Mutating a nanobody against a Pseudoalteromonas DUF1285 protein

The surface this nanobody covers has two main parts: a pair of strands joined by a tight turn, and a neighbouring helix with exposed tyrosines. The target is a DUF1285 domain-containing protein from Pseudoalteromonas, and the sequence used may be just one domain of it.

Target: MQSLNELQAALLTPHAPTEKWPQQTCSSGDIRIDKEGRWHYQDSEIKRQALCRLFASVLQCQDGVYTVTTPAEQCEVDVEDVPFVIVGWRVISSEQGNVIVCQDNLDREWPILGEFEIETRLYQGQEVPYLKLNYGLAARVNRAVYYQWAEIAEQDDKGLYLNSAGQAYYLT

Starting nanobody: QVQLVESGGGLVQPGGRLRLSCAASGFTFSKFSMQWYRQSPGTERELVAAISSDGGQTDYGDSVKGRFTISRDNAKTTVYLEMNSLKPEDTATYYCSAGGLRDGYWGRGTQVTVSS

The two are predicted to dock like this:
Amino acid sequence: MQSLNELQAALLTPHAPTEKWPQQTCSSGDIRIDKEGRWHYQDSEIKRQALCRLFASVLQCQDGVYTVTTPAEQCEVDVEDVPFVIVGWRVISSEQGNVIVCQDNLDREWPILGEFEIETRLYQGQEVPYLKLNYGLAARVNRAVYYQWAEIAEQDDKGLYLNSAGQAYYLT
Amino acid sequence: QVQLVESGGGLVQPGGRLRLSCAASGFTFSKFSMQWYRQSPGTERELVAAISSDGGQTDYGDSVKGRFTISRDNAKTTVYLEMNSLKPEDTATYYCSAGGLRDGYWGRGTQVTVSS
């Protein structure tokens, strides 16, 4: 049974240290992420997941502006909602109890623990949960996962919540 | 028994103003996001405006952004739609909706007609 630190180290997909690089901005209308987390270059969908994962590893959001960043330059990305969508989940055991691990649309995994917490936002007129990620990023929880979570959620005076890593994370 | 009752519709000239109200009962109003939808004959129902359960977030359809304002009063269990600078294209039946995870609730609608 792993500690939370061991779990986090084993599960998280690496991200480039984009915050340490020169922030010389170039404006670009070439790259777009649609509402389903699909990447487009000049209105053509990028279908190779490995390329999308590479772009995701250098994506960041500061003050509402999304950029893909290299040591030499950064280019703006047009993001319709948030760059990722949670499309699956599983439960694993830890020394601090069960941990819910989310899977995004690029097959990356995110444990619900620490800074990776749930917040609700309006999406298409409805309140839906989002998972906060690092580098100012977020993932919207899709409807199927939300329904499944609602079936296992517990309730208290504050609302419906999930237990993960020994802590409560509210869906409402 | 859940009820959503819209009021405030009517006939108005282009450029005019209307305020729609939706009185809600039969559920815990403060736990639900609220929406206004509209539909003209032969078209799909479209989202006009939405407001989060605590009122802290709002969203609007592109065609009404800047002209319409959604608000709510949780103590009165009522949601409002302030409609300014009305256009003939805004002519539709307006529906109040309460959004839940599984299903929303719908009102019967109120007619808004914008015509000279």
């Amino acid at each position: 049974m792993q500690s939370l630190n061991e779990l986090q180290a084993a599960l998280l997909t690496p991200h480039a240290p984009t915050e340490k690089w020169p922030q010389q901005t170039c404006s670009s209308g070439d790259i777009r992420i649609d509402k389903e987390g699909r990447w487009h270059y000049q209105d053509s969908e990028i279908k190779r997941q490995a390329l999308c994962r590479l772009f995701a590893s250098v994506l960041q959001c500061q003050d509402g502006v999304y950029t893909v960043t290299t040591p030499a330059e950064q280019c703006e990305v047009d993001v319709e909602d948030v760059p990722f969508v949670i499309v699956g989940w599983r439960v694993i055991s830890s020394e601090q109890g069960n941990v819910i691990v989310c899977q995004d649309n690029l097959d990356r995994e995110w444990p619900i623990l620490g800074e990776f917490e749930i917040e609700t936002r309006l999406y298409q007129g409805q309140e839906v949960p989002y998972l906060k990620l690092n580098y100012g990023l977020a993932a919207r929880v899709n409807r199927a996962v939300y329904y499944q979570w609602a079936e296992i959620a517990e309730q208290d005076d504050k609302g419906l919540y999930l237990n993960s890593a020994g802590q409560a994370y509210y869906l409402t | 028994q859940v009820q959503l009752v819209e009021s405030g519709g009517g006939l108005v000239q282009p450029g005019g103003r209307l305020r729609l109200s939706c009185a809600a009962s039969g559920f815990t109003f403060s736990k639900f996001s609220m929406q206004w939808y509209r539909q003209s004959p032969g078209t799909e129902r479209e989202l006009v405006a939405a407001i989060s359960s605590d009122g802290g977030q709002t969203d609007y359809g592109d065609s009404v952004k800047g002209r319409f304002t959604i608000s709510r009063d949780n103590a009165k269990t009522t949601v409002y739609l302030e409609m300014n600078s009305l256009k003939p294209e805004d002519t539709a039946t307006y529906y109040c909706s309460a959004g839940g995870l599984r299903d929303g609730y719908w009102g019967r609608g109120t007619q808004v007609t914008v015509s000279s």

Numbering runs sequentially along each chain, with no antibody scheme. The structures are all modelled, and every effect described is a computed estimate of interface quality rather than a measurement.

At the start, the binder's CDR1, CDR2 and framework L47 cover the target's strands and turn, from T120 to E127. Binder Q35 hydrogen bonds to the backbone of G125, Q57 to the backbone of T120 and L122, and S53 to E127. In CDR3, L101 and R102 rest on the target helix. Each variant is compared with the baseline, meaning the best design so far.

1. L101Y is predicted to bind worse. The binder's CDR3 leucine packs against target Y146 and Y147, and its backbone hydrogen bonds to Y147. Tyrosine keeps only the Y146 contact, and neighbouring R102 also comes away from Y147. An aromatic ring might seem a natural partner for two tyrosines, but its extra length and rigidity probably shift the loop on the helix.

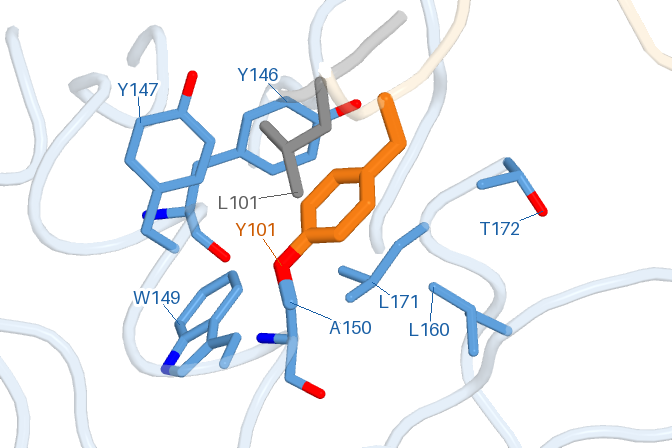
L101Y near target Y146, Y147 and A150, with the old side chain in gray, the new one in orange and target residues in blue. Each close-up shows one of several predicted models, with close polar atoms joined by dashes; the description keeps to bonds found in a majority of the models.

2. With S52R + D59N, both in CDR2, predicted affinity falls sharply. Arginine packs on target L122 and E127 as serine does, but forms no salt bridge with the glutamate. N59 moves into closer contact with L122, while binder Q57 loses its hydrogen bond to the T120 backbone. Crowding along the strand is plausible, though neither mutation can be blamed individually.

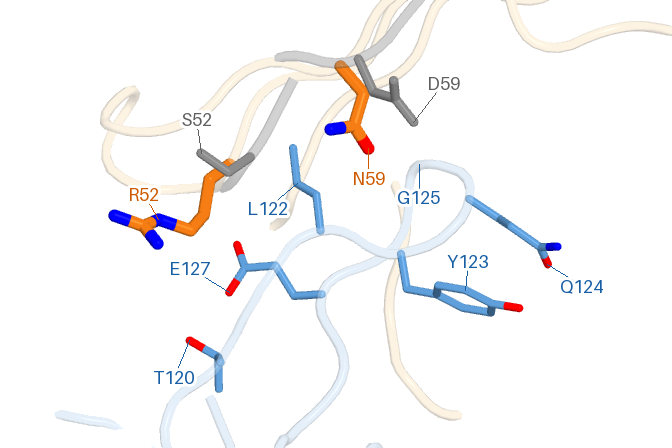
S52R + D59N beside target T120, L122 and E127.

3. G99R + G104S leaves predicted affinity about where it was, so the baseline stays. In CDR3, arginine packs against target Q126, which the glycine only grazes, and position 104 has no lasting target contact either way. Binder L101 loses its backbone hydrogen bond to Y147. The gain and the loss may cancel, or both may be minor.

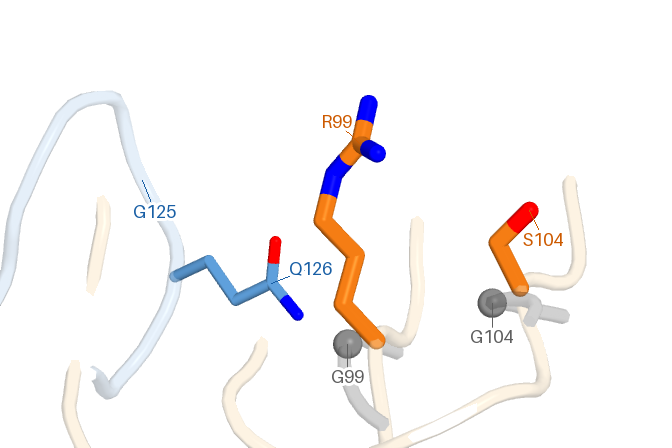
G99R + G104S, shown with target G125 and Q126.

4. The modelled interface deteriorates with S53T. This CDR2 serine hydrogen bonds to target E127 through both backbone and side chain, and threonine keeps only the backbone bond. Its added methyl may turn the hydroxyl away from the carboxylate. Further off, binder K31 gains a bond to the backbone of target D157, but L101 loses its bond to Y147 and R102 stops packing there.

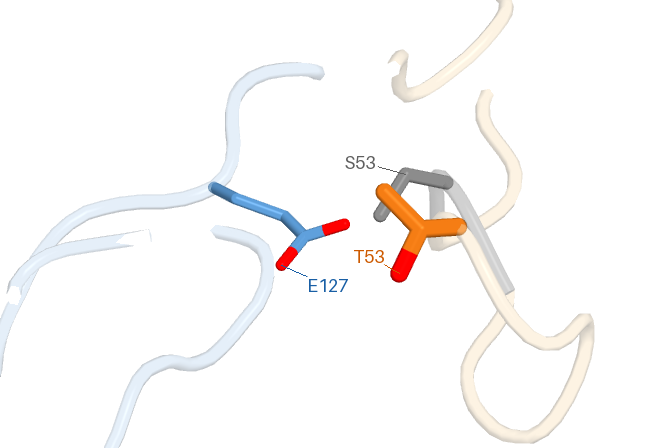
S53T next to target E127.

5. S33A is predicted to bind better and becomes the baseline. This CDR1 position packs against target E127 as either serine or alanine, so its contacts alone don't explain the gain. The serine makes no hydrogen bond to the target, and one reasonable inference is that a methyl group is cheaper to bury than an unpaired hydroxyl.

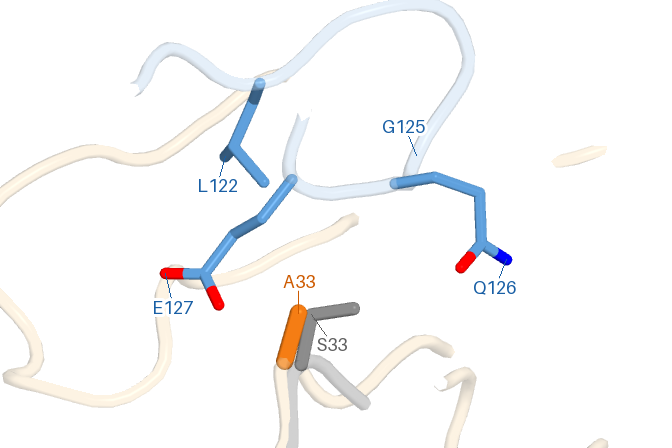
S33A among target L122, G125, Q126 and E127.

6. For S52V + L101Y, the modelled interface deteriorates badly, and the binder can no longer be placed with confidence. In the baseline, S52 sits against target L122 and E127, while L101 packs on Y146 and Y147 and makes backbone hydrogen bonds to R143 and Y147. L101Y alone is already unfavorable in the starting design. A branched valine may add strain at the strands, but its share is unknown.

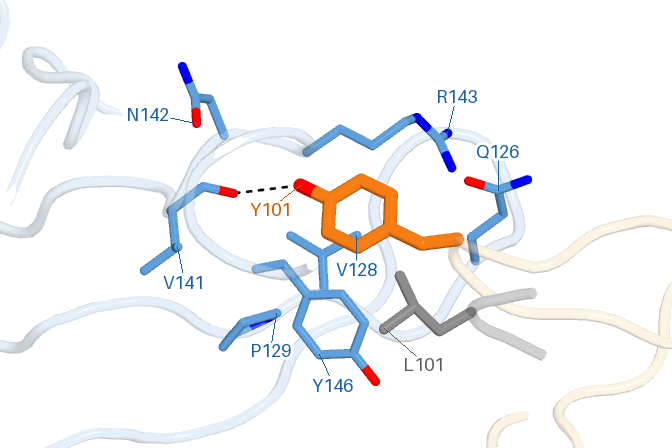
The L101Y mutation of this variant, with target V141, R143 and Y146.

7. S53T + L101F is predicted to bind far worse. No reliable pose emerges, so there are no new contacts to read. The pair alters both the serine that holds target E127 and the leucine that lies on Y146 and Y147. Since S53T has its own cost in variant 4, this result cannot tell us how phenylalanine would fare alone.

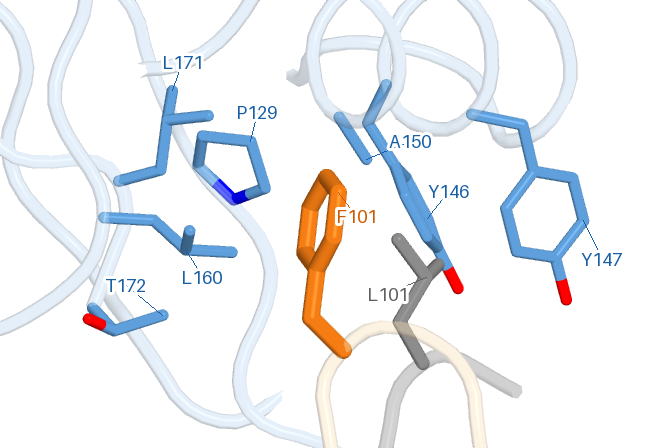
The L101F mutation of this variant, near target Y146, Y147 and A150.

8. Predicted affinity falls with I51Y + T58A. Both CDR2 positions only brush target L122, before and after, and the changes show up elsewhere. Binder Y37 gains a hydrogen bond to Q126 and L101 reaches A150. However, S52 leaves E127, Q57 loses its bond to T120, and L101 loses its bond to Y147. Position 51 usually points into a nanobody's core, so a bulky ring there could reshape the loop, though the pair doesn't isolate that effect.

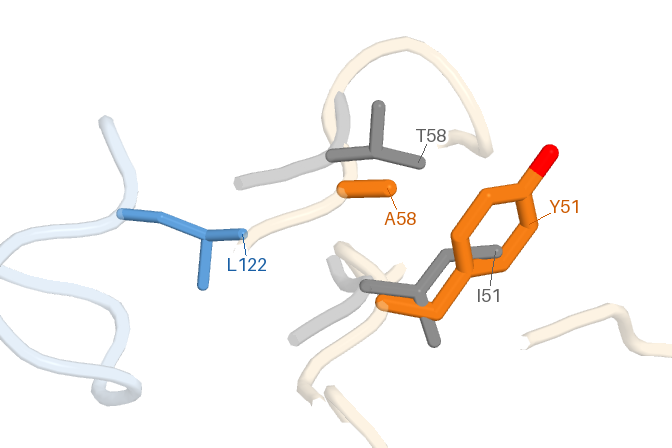
I51Y + T58A, shown with target L122.

9. G104S on its own makes no appreciable difference to predicted affinity and is not kept. Neither glycine nor serine at this CDR3 position holds a contact with the target, which fits a site outside the interface with room for a small side chain.

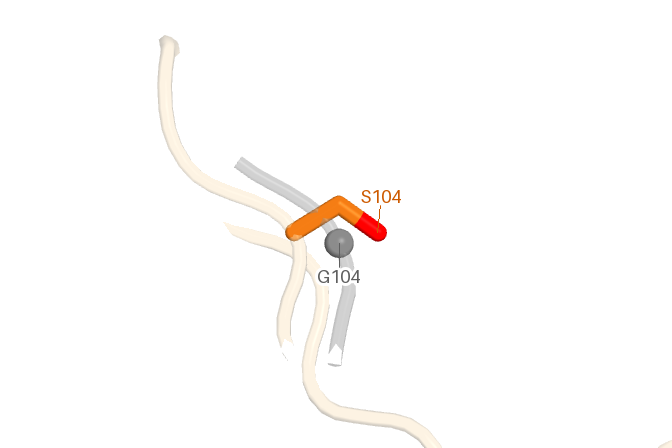
G104S, with no target residue close enough to be drawn.

10. With G99S + G100L, the modelled interface improves, and both mutations join S33A in the baseline. The two CDR3 glycines hardly reach target Q126. Now S99 packs against it, and L100 contacts T172 at the end of the target chain. L101 picks up A150 while giving up its backbone bond to Y147. Side chains add contact surface, and replacing two glycines may also stiffen the loop, but the credit belongs to the pair.

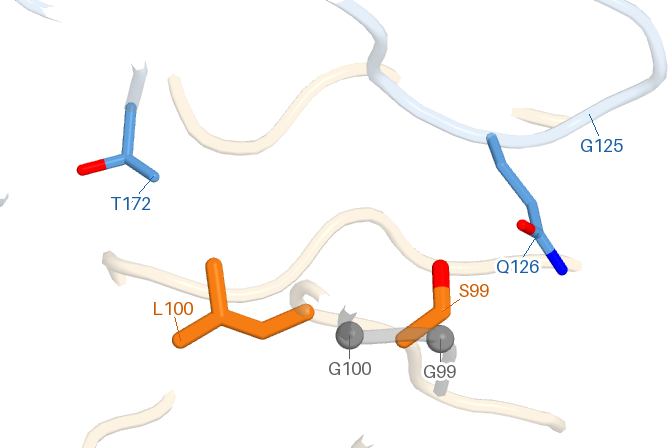
G99S + G100L beside target G125, Q126 and T172.

11. L101P is predicted to bind much worse, and the model finds no convincing placement for it. The baseline leucine lies across target Y146 and A150. Proline has less reach, lacks a backbone NH and restricts the loop's shape, any of which could matter. Together with the aromatic substitutions, this suggests that the helix wants a particular fit, and that hydrophobicity alone is not enough.

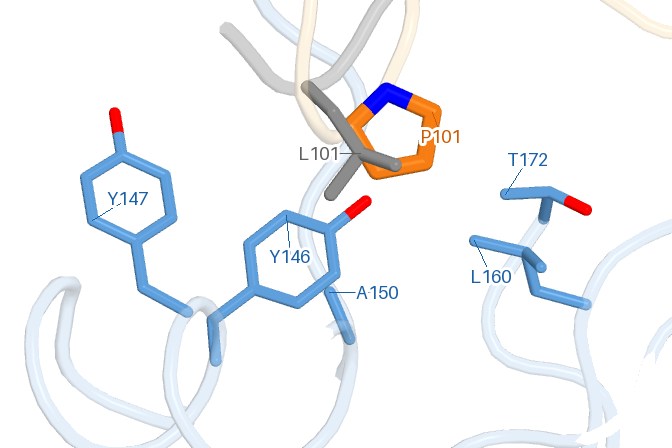
L101P facing target Y146, Y147 and A150.

12. Predicted affinity falls steeply with Q57Y. The CDR2 glutamine hydrogen bonds to the backbone of target T120 and L122 and packs on R121 and L122. Tyrosine retains the packing and finds a hydrogen bond to E119, but both backbone bonds disappear. A glutamine amide offers a donor and an acceptor close together, well suited to an exposed strand edge, and a single hydroxyl on a long ring apparently cannot replace it.

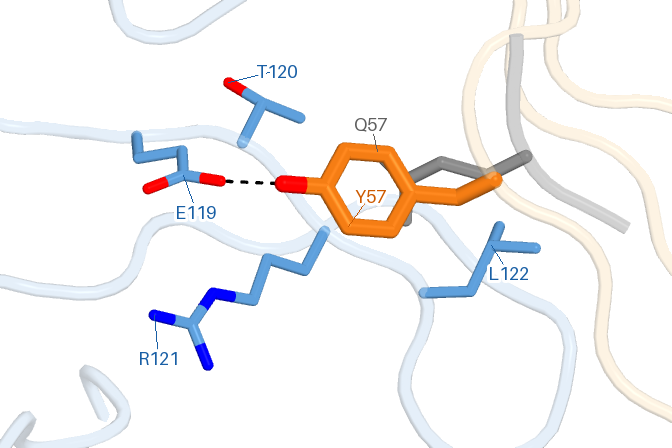
Q57Y along target E119, T120, R121 and L122.

13. S52G is predicted to bind about as well as the baseline, which is retained. Removing the side chain reduces the packing on target L122 and E127 to a glancing touch. That this costs so little suggests the serine's own contacts contribute little, even though it sits in the middle of the CDR2 patch.

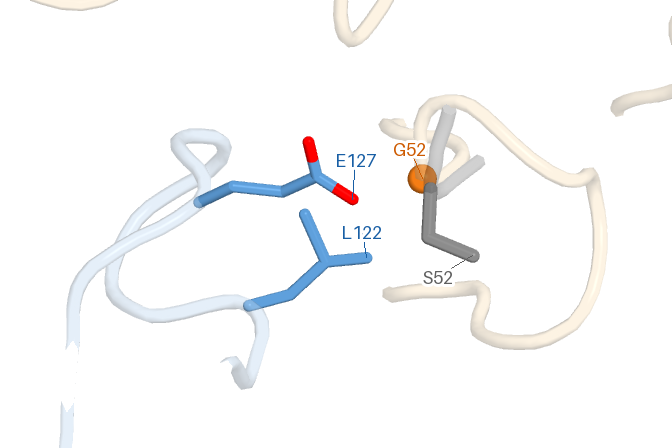
S52G beside target L122 and E127.

14. The modelled interface holds steady with T58V + L100F, and neither mutation is carried forward. Valine in CDR2 stays at the fringe of target L122, just like threonine. Phenylalanine in CDR3 packs on T172, as leucine does. Position 100 seems to have room for either hydrophobic shape, with no evident reward for the larger one.

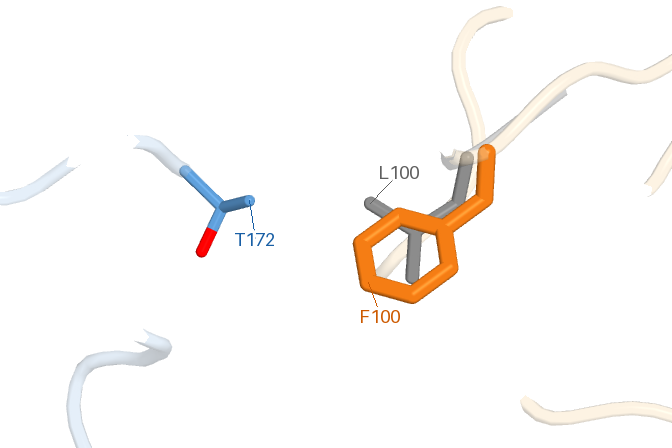
The L100F mutation of this variant, next to target T172.

15. S52N + S53H gives essentially unchanged predicted affinity, so the two serines stay. Asparagine preserves the packing on target L122 and E127. Histidine keeps both hydrogen bonds to E127 and packs against it too. At least alongside N52, then, position 53 accepts a larger residue, presumably because the imidazole can still donate a hydrogen bond to the carboxylate.

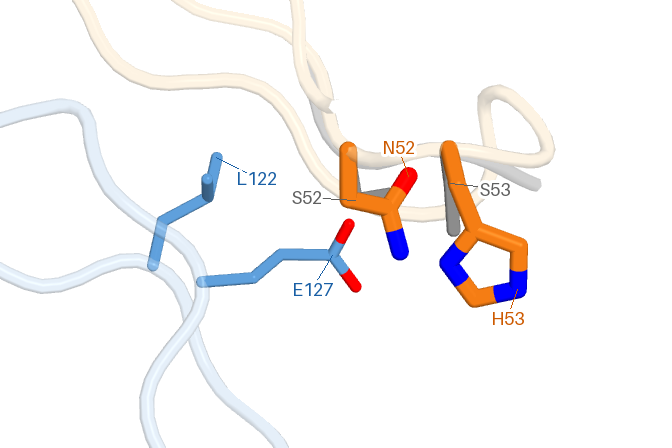
S52N + S53H against target L122 and E127.

16. S53N is predicted to bind worse. Asparagine keeps the backbone hydrogen bond to target E127 and packs on it, but the side-chain bond is gone. Binder S52 also loses contact with E127, while L101 gains one with L160. The pattern at 53 points to geometry over size: serine and histidine make the second bond, whereas threonine and asparagine miss it in these models.

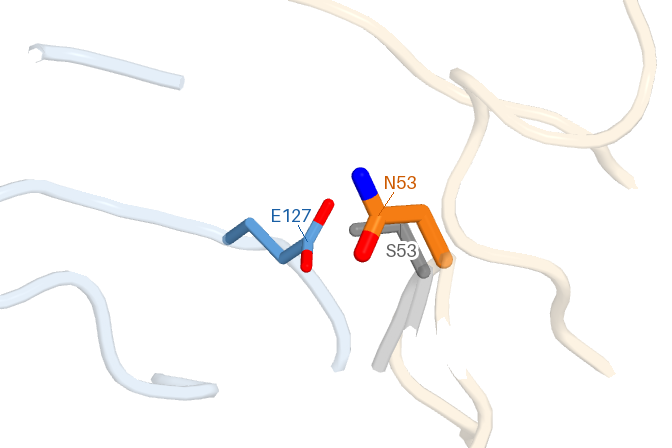
S53N beside target E127.

17. A50M makes the modelled interface deteriorate severely, leaving no trustworthy pose. This alanine at the start of CDR2 packs directly on target G125 in the turn. A glycine lets a partner come very close to its backbone, so there is probably no space for a long methionine side chain.

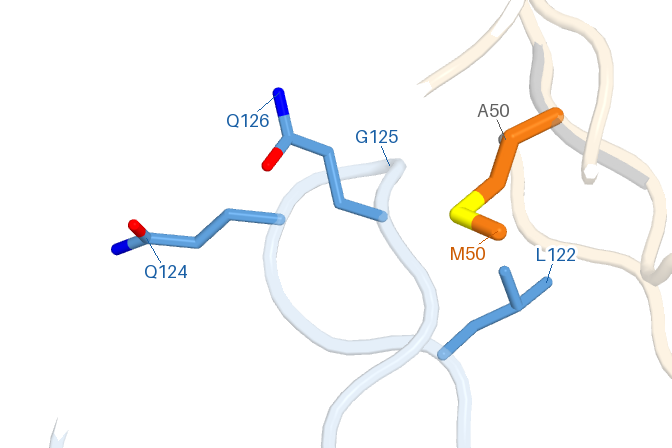
A50M laid onto the earlier design's pose, with target L122, Q124, G125 and Q126.

The best design overall comes from variant 10 and carries S33A + G99S + G100L. It is predicted to bind far better than the starting nanobody, and its interface is modelled with confidence. In that model, binder K31 also hydrogen bonds to the backbone of target D157, and R102 forms a salt bridge with E151 while packing on Y147.

Final nanobody: QVQLVESGGGLVQPGGRLRLSCAASGFTFSKFAMQWYRQSPGTERELVAAISSDGGQTDYGDSVKGRFTISRDNAKTTVYLEMNSLKPEDTATYYCSASLLRDGYWGRGTQVTVSS

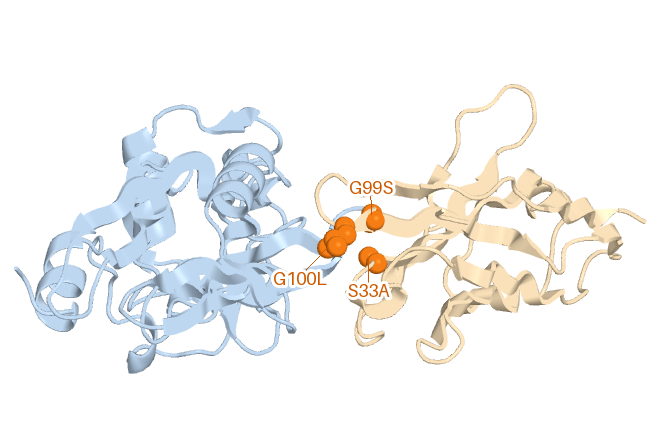
The whole final complex, with the target in pale blue, the binder in pale orange and side chains that differ from the start as orange spheres.

Along the target's strands, the predictions favor well-aimed hydrogen bonds: binder Q57 pairing with the backbone of T120 and L122, and a residue at 53 that bonds to E127 through both backbone and side chain. Around the turn they favor small side chains, with alanine at 33 and 50. Q35 bonds to G125 in both the starting and final designs, but is never varied. Position 52 tolerates serine, glycine or, together with H53, asparagine.

On the helix side, the predictions favor leucine at binder position 101, against target Y146 and A150. They also prefer the S99 and L100 pair to two glycines, reaching Q126 and T172, and phenylalanine appears to serve equally at 100. The changes to avoid are methionine at 50, threonine or asparagine at 53, tyrosine at 57, and tyrosine or proline at 101. R52, V52, N59, Y51, A58 and F101 are suspect too, but each appears only as half of an unfavorable pair.